The target was a type II toxin-antitoxin system RelE/ParE family toxin from Methanomicrobiales.

Target sequence: MTFRLMVDKRALGFLNSLEAKDQRIIKEKLKILQENPYPGSDGDKEKLHTNKKRESYRLHVARSFTVIYNINPDDNLVFITHIMSIEKAHRRYGRI

Starting binder: QNRFKNLAVVLGKPPDDQLKFIKENKEEYKKILGEMGKNYLSFVVGFYELTKEQTDEFIKKIAEIVGIDEEYLKELVKLIQ

Computed backbone of the complex, before any changes:
Amino acid sequence: MTFRLMVDKRALGFLNSLEAKDQRIIKEKLKILQENPYPGSDGDKEKLHTNKKRESYRLHVARSFTVIYNINPDDNLVFITHIMSIEKAHRRYGRI
Amino acid sequence: QNRFKNLAVVLGKPPDDQLKFIKENKEEYKKILGEMGKNYLSFVVGFYELTKEQTDEFIKKIAEIVGIDEEYLKELVKLIQ
Repeated sequence: MTFRLMVDKRALGFLNSLEAKDQRIIKEKLKILQENPYPGSDGDKEKLHTNKKRESYRLHVARSFTVIYNINPDDNLVFITHIMSIEKAHRRYGRI
Repeated sequence: QNRFKNLAVVLGKPPDDQLKFIKENKEEYKKILGEMGKNYLSFVVGFYELTKEQTDEFIKKIAEIVGIDEEYLKELVKLIQ
């Protein structure tokens, strides 16, 4: 099964602010979400704990970046809402 | 207030899905291409691994769909390395 990706405009801006090497690494990792956006044995994807009904997930990239996304399984869509440094992600979403 | 109104979209593996989405959202993409067109095209070309010929065809179709100058898009593509 293949998912389509939608990327938030500001997340795209952050990605394009990075050096080319980091951009390439993140783009390659995003392709994993097209194949399977759900957490599994690899450990790079996690469901985020929230007080809200809507489930959010995070994808760890090269121990340097975090991708925050939502899944719409009915339409096979992944919504990439944020791309940020791991330090900022810890401040916003916590380590747990 | 965060509304997710500023979504830039990369759809599917074939670029045709992206063109269909652009056609359904012309005004938003006219704004995106004017404000961050280089960033958008750099991502899409790299993500789909488009050849030069595929890129030229893609931007020709975008210009047609959105109603913007194809030469503008060609200049943006020249900045992508």

Every structure and binding outcome described here was predicted by computation, and none was measured.

## Candidate 1: Ser42 to Thr

Swapping the binder's Ser42 to Thr left predicted binding about the same. Both residues, in the third helix, only grazed target Asn16 and Lys27, so the added methyl group apparently found little to do. The starting design remained the current lead.

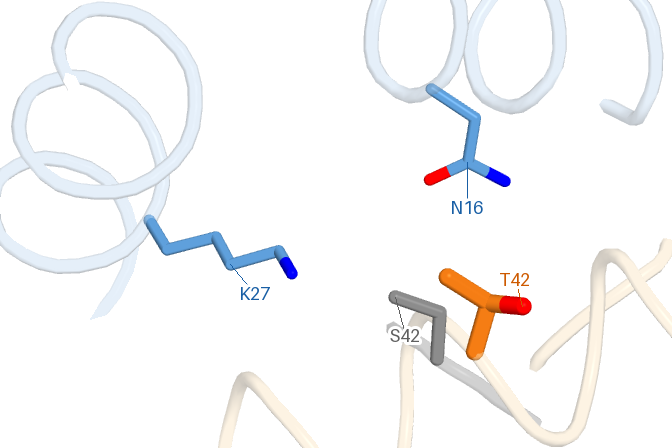
Ser42 to Thr, with the old side chain gray, the new one orange, and target Asn16 and Lys27 blue. Dashes in these pictures mark polar contacts in a single prediction; the discussion ignores those that don't recur across predictions.

## Candidate 2: Phe47 to Met

Changing Phe47 to Met was predicted to improve binding, and this candidate became the current lead. The third-helix ring had rested against target Leu5, Lys31 and Gln34, whereas methionine lay against target Lys27 and Lys31. A flexible chain may fit the lysines' hydrocarbon stems better. Elsewhere, binder Val10 gained contact with target Arg4, and binder Asn39 with target Leu12.

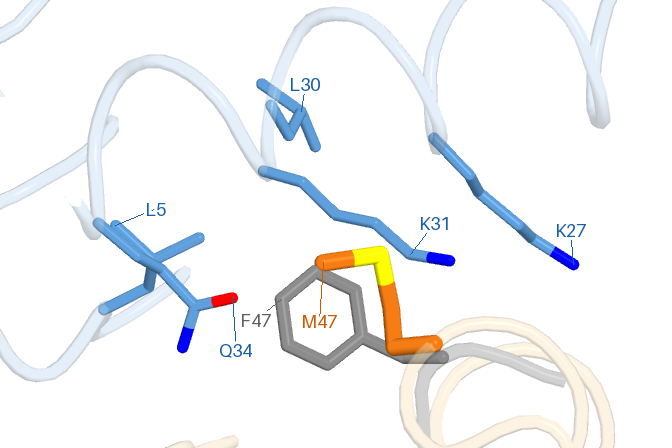
Phe47 to Met among target Leu5, Lys27, Lys31 and Gln34.

## Candidate 3: Gly46 to Asp

With Gly46 changed to Asp, the design was far less likely to bind, by the model. The glycine had brushed target Lys27, and the variant had no reliable placement. Despite the prospect of a salt bridge, this turn of the third helix may lack room for a carboxylate.

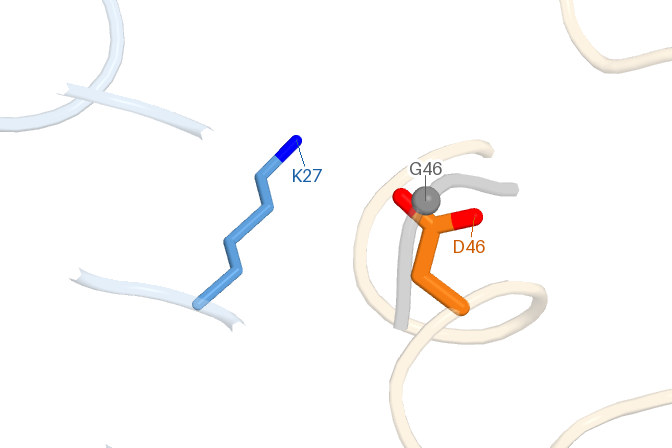
Gly46 to Asp beside target Lys27.

## Candidate 4: Positions 7, 42 and 46

Together, Leu7 to Gly, Ser42 to Asn and Gly46 to Asn were predicted to impair binding severely. Binder Leu7 had skimmed target residues Met6 through Lys9, and binder Ser42 had made a backbone hydrogen bond with target Lys27. No dependable complex emerged. Glycine may have loosened the first helix, or asparagine crowded position 46, but the effects could not be separated.

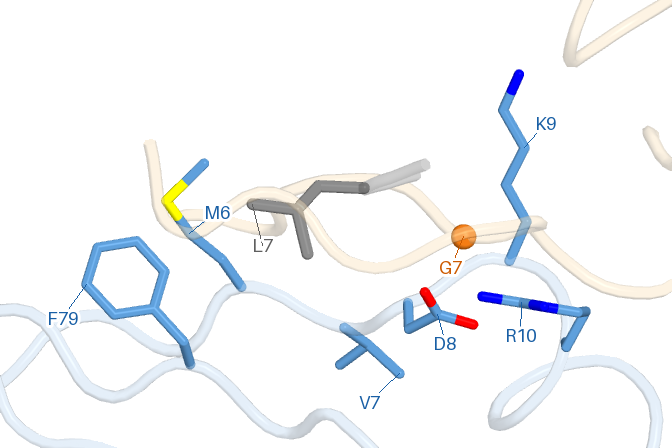
Leu7 to Gly, overlaid on the earlier pose, near target Met6 through Arg10 and Phe79.

## Candidate 5: Phe43 to Pro

The swap of Phe43 to Pro made binding much less likely, by the model. The ring had occupied a largely hydrophobic patch formed by target Val7, Leu12, Leu15, Lys27 and Leu30. Proline, which lacks a backbone amide hydrogen, probably disrupted the third helix as well as this packing, and the binder's position became uncertain.

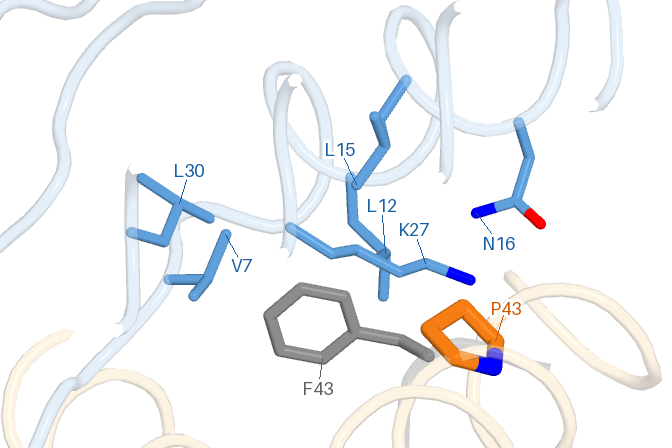
Phe43 to Pro, overlaid on the earlier pose, near target Val7, Leu12, Leu15 and Leu30.

## Candidate 6: Positions 4, 5 and 43

Combining Phe4 to Leu, Lys5 to Arg and Phe43 to Tyr was predicted to impair binding greatly. In the binder's first helix, Phe4 had leaned on target Met6 and Phe79, while Lys5 hardly reached target Lys9. The variant could not be placed with confidence. Pushing a tyrosine hydroxyl into the hydrophobic patch was a plausible cause, though it was never tested alone.

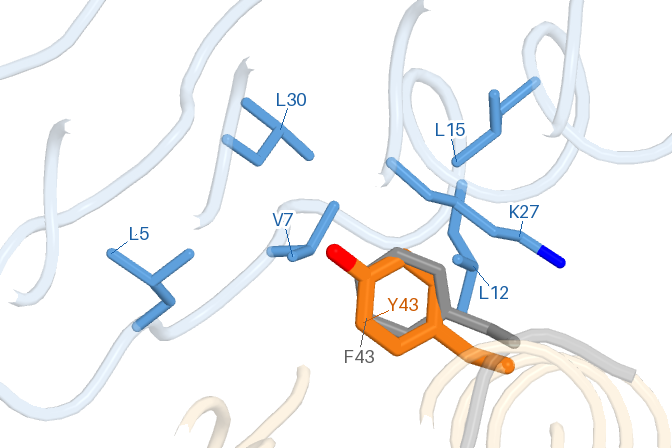
Phe43 to Tyr among target Leu5, Val7, Leu12, Leu15 and Leu30.

## Candidate 7: Ile32 to Glu

By the model, Ile32 to Glu left the design less likely to bind. This third-helix isoleucine had pressed against target Lys9, and glutamate yielded no trustworthy arrangement. Nonpolar contact may have mattered more here than an opposite charge.

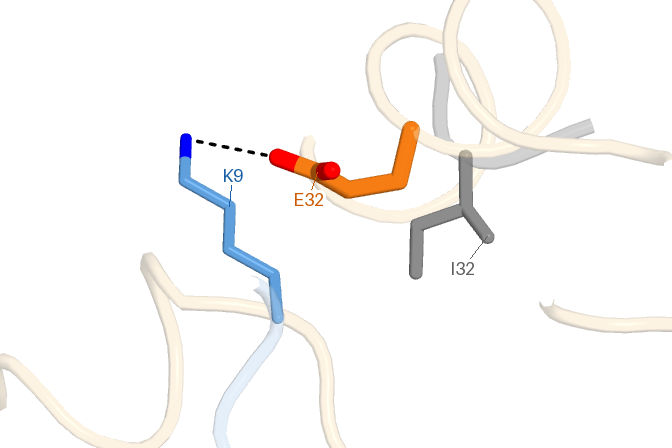
Ile32 to Glu beside target Lys9.

## Candidate 8: Positions 39, 40 and 43

A candidate carrying Asn39 to Met, Tyr40 to Met and Phe43 to His was far less likely to bind, by the model. Binder Asn39 had contacted target Leu12 and Asn16, while binder Tyr40 only grazed that leucine. No convincing pose remained. Polar histidine may have suited the hydrophobic patch poorly, although either methionine could have contributed.

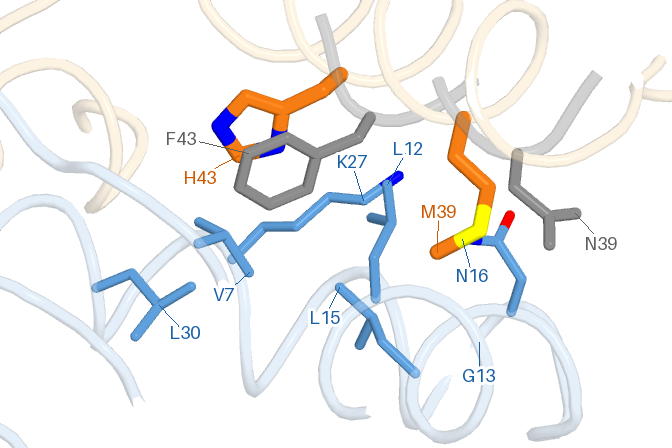
Phe43 to His and Asn39 to Met, overlaid on the earlier pose, near target Leu12, Leu15 and Asn16.

## Candidate 9: Positions 10 and 39

Val10 to Ala with Asn39 to Glu was predicted to improve binding, and both entered the current lead. On the binder's strand, alanine touched target Arg4 more lightly than valine had. Glutamate kept the asparagine's contacts with target Leu12 and Asn16, and binder Glu35 gained a salt bridge to target Lys9. That bridge may have helped, but neither swap could be credited alone.

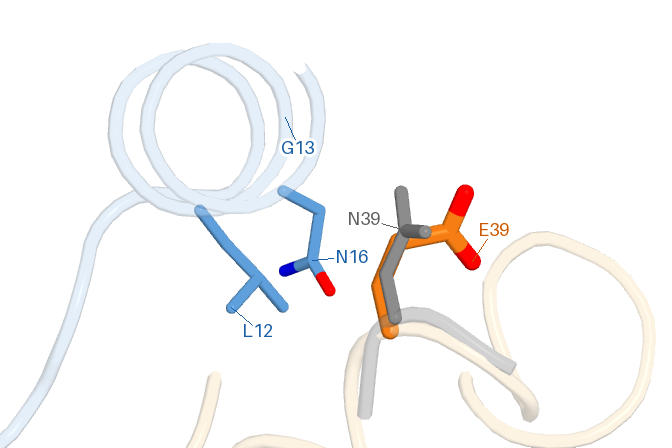
Asn39 to Glu beside target Leu12, Gly13 and Asn16.

## Candidate 10: Positions 21 and 46

Binding became much less likely, by the model, after Phe21 to Met and Gly46 to Glu. The second-helix phenylalanine had rested on target Met6, and the glycine had lain near target Lys27 and Lys31. The variant found no reliable position. The earlier aspartate result cast suspicion on the acid at position 46, without clearing the methionine.

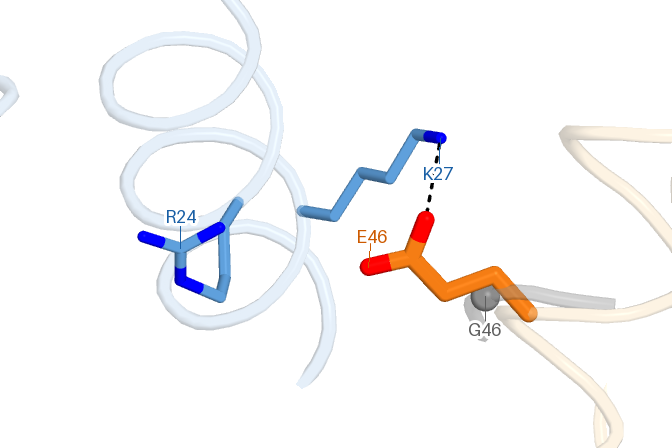
Gly46 to Glu near target Arg24 and Lys27.

## Candidate 11: Positions 11, 13 and 14

Leu11 to Ile, Lys13 to Pro and Pro14 to Ser made the design more likely to bind, by the model, and it became the current lead. Leucine had only skimmed target Phe3 and Arg4, but isoleucine packed against target Leu5 and shared a backbone-to-backbone hydrogen bond with it. Beta-branched residues favor strands, which may have extended the pairing.

In the following loop, proline reached target Thr2 where lysine had made no lasting contact, while position 14 stayed free. Binder Gly12 also gained a backbone hydrogen bond to target Gln34. The gain belonged to the swaps as a group.

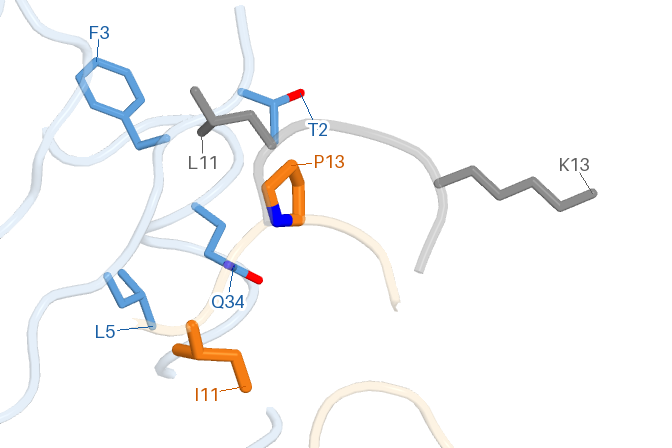
Leu11 to Ile and Lys13 to Pro near target Thr2, Leu5 and Gln34, with the old binder overlaid on the new pose.

## Candidate 12: Positions 10 and 42

After Ala10 to Ile and Ser42 to Asp, the design was about as likely to bind, by the model, and the current lead stood. Isoleucine kept alanine's contacts with target Arg4 and Met6. Aspartate added a salt bridge to target Lys27, but binder Ile11 lost its packing against target Leu5, so gain and loss may have cancelled.

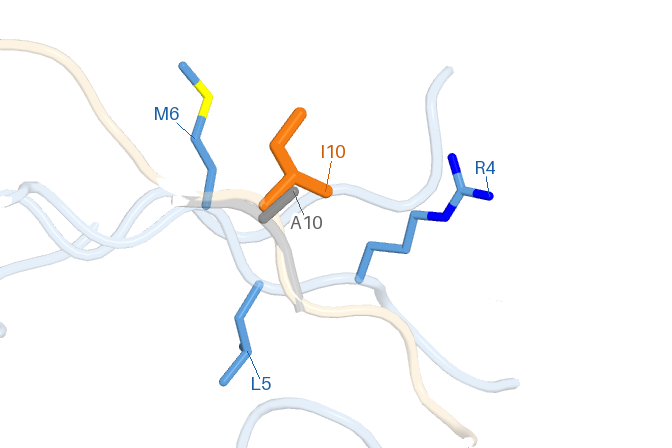
Ala10 to Ile beside target Arg4, Leu5 and Met6.

## Candidate 13: Phe43 to Leu

On its own, Phe43 to Leu was predicted to improve binding, and it joined the current lead. Of the broad patch the ring had covered, leucine retained only target Leu12, while binder Ser42 gained a further hydrogen bond to target Lys27. The reduced packing did not explain the gain. Perhaps a smaller residue that was still nonpolar and suited to a helix let its neighbors settle better.

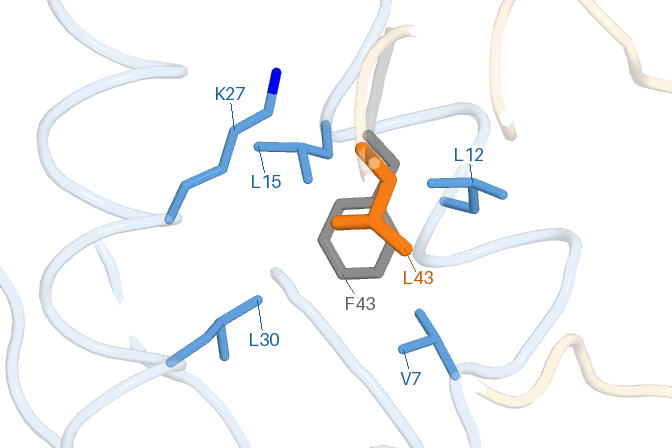
Phe43 to Leu among target Val7, Leu12, Leu15, Lys27 and Leu30.

## Candidate 14: Positions 13, 21 and 38

Pro13 to Ala, Phe21 to Leu and Lys38 to Glu hardly altered predicted binding, and were not kept. Alanine loosened the contact with target Thr2, leucine preserved packing against target Arg4, and glutamate gave up a faint touch on target Asn16. The binder's strand lost some packing while its Met47 gained contact with target Leu5, possibly in compensation.

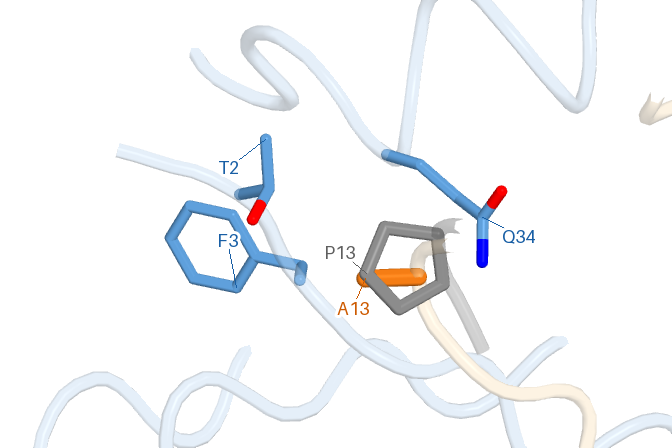
Pro13 to Ala near target Thr2, Phe3 and Gln34.

## Candidate 15: Positions 6, 11 and 12

The combination of Asn6 to Ser, Ile11 to Asp and Gly12 to Asn was predicted to impair binding sharply. The original residues had supplied backbone hydrogen bonds to target Lys9, Leu5 and Gln34, and the variant had no credible placement. Aspartate, charged and poorly suited to strands, may have undone the pairing at target Leu5, though its effect was not isolated.

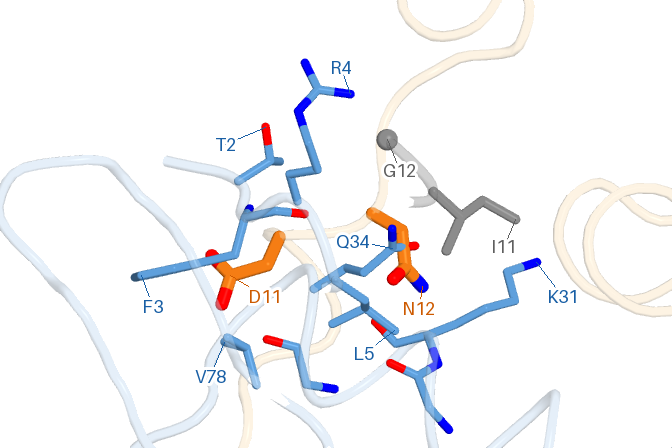
Ile11 to Asp and Gly12 to Asn, overlaid on the earlier pose, near target Phe3, Leu5 and Gln34.

## Candidate 16: Asp17 to Ala

Trimming Asp17 to Ala made binding less likely, by the model. This second-helix aspartate had formed a salt bridge with target Arg4, whereas alanine made no persistent contact. Binder Val9 and Ile11 also lost packing, suggesting that the charge pair helped seat the strand.

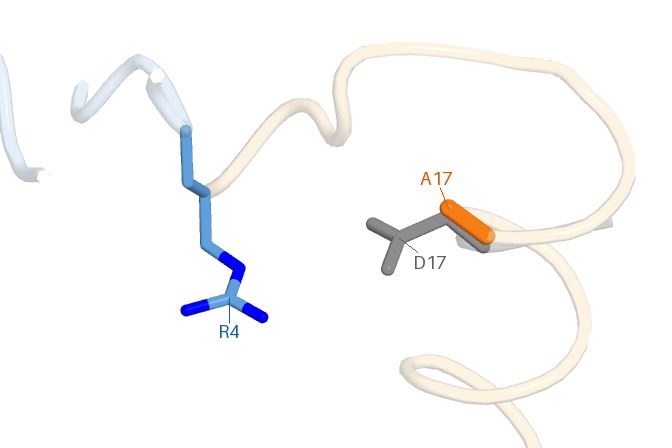
Asp17 to Ala beside target Arg4.

## Candidate 17: Phe21 to Ala

Phe21 to Ala was predicted to impair binding. The ring's contact with target Arg4 vanished, as did the salt bridge from binder Asp17. Since leucine had been tolerated here in a combined candidate, hydrophobic bulk probably served to hold the arginine in place.

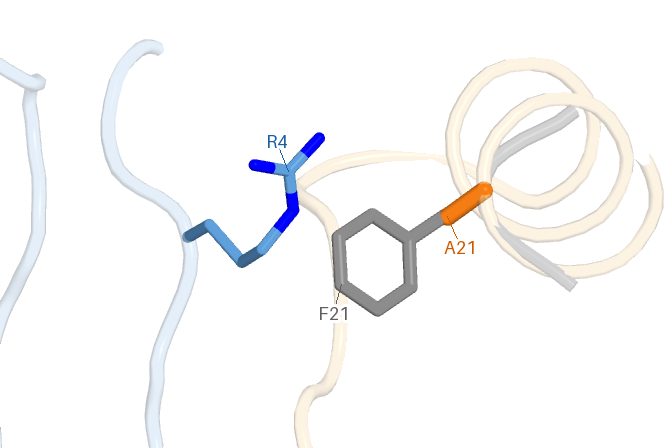
Phe21 to Ala beside target Arg4.

## Candidate 18: Positions 13 and 42

Pairing Pro13 to Lys with Ser42 to Ala left the design far less likely to bind, by the model. Lysine still met target Thr2, but alanine kept only the backbone hydrogen bond to target Lys27, and binder Ile11 lost packing against target Leu5. The missing hydroxyl and a looser loop may both have mattered, although earlier leads had carried Lys13 and the contacts only partly explained so large a drop.

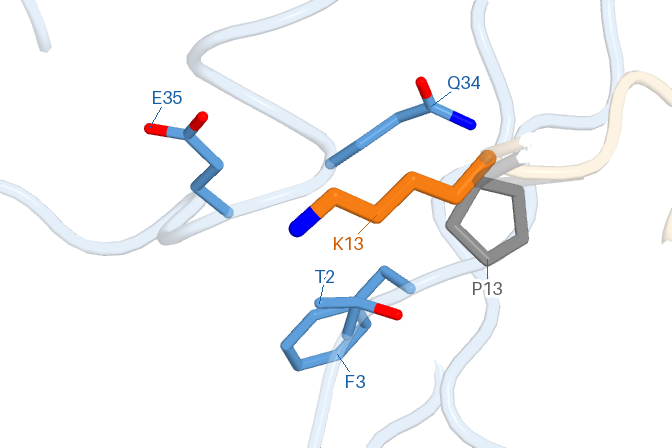
Pro13 to Lys near target Thr2, Phe3, Gln34 and Glu35.

## What the target wanted

Candidate 13 was the best design overall, with a confidently predicted interface, and was far more likely to bind than the start, by the model. It carried Val10 to Ala, Leu11 to Ile, Lys13 to Pro, Pro14 to Ser, Asn39 to Glu, Phe43 to Leu and Phe47 to Met.

Final binder: QNRFKNLAVAIGPSPDDQLKFIKENKEEYKKILGEMGKEYLSLVVGMYELTKEQTDEFIKKIAEIVGIDEEYLKELVKLIQ

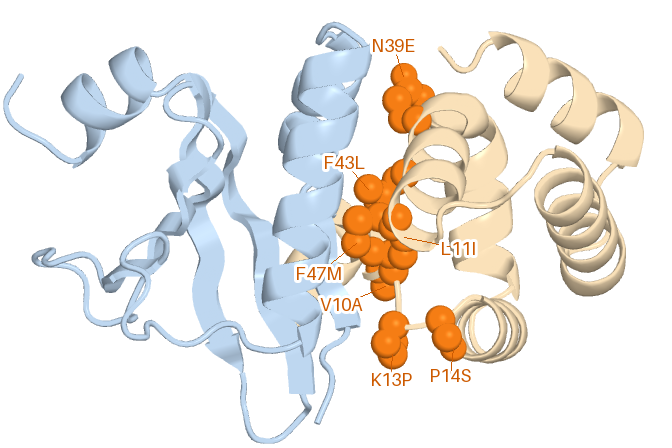
The final complex, with the target pale blue, the binder pale orange and the changed side chains as orange spheres.

The predictions favored a binder strand whose Val9 and Ile11 paired with the backbone of target Val7 and Leu5. Beside it, they favored an acid at binder position 17 and a bulky hydrophobic residue at 21, together holding target Arg4.

Along the binder's third helix, they preferred leucine at 43 against target Leu12 and methionine at 47 against target Lys27, Leu30, Lys31 and Gln34, each over phenylalanine. Small polar residues suited binder position 42, near target Lys27, and glycine suited 46.

They disfavored aspartate at binder position 46, proline at 43, glutamate at 32 and alanine at 17 or 21. On the weaker evidence of combined swaps, they also argued against asparagine or glutamate at 46, polar rings at 43, aspartate at 11 and alanine at 42.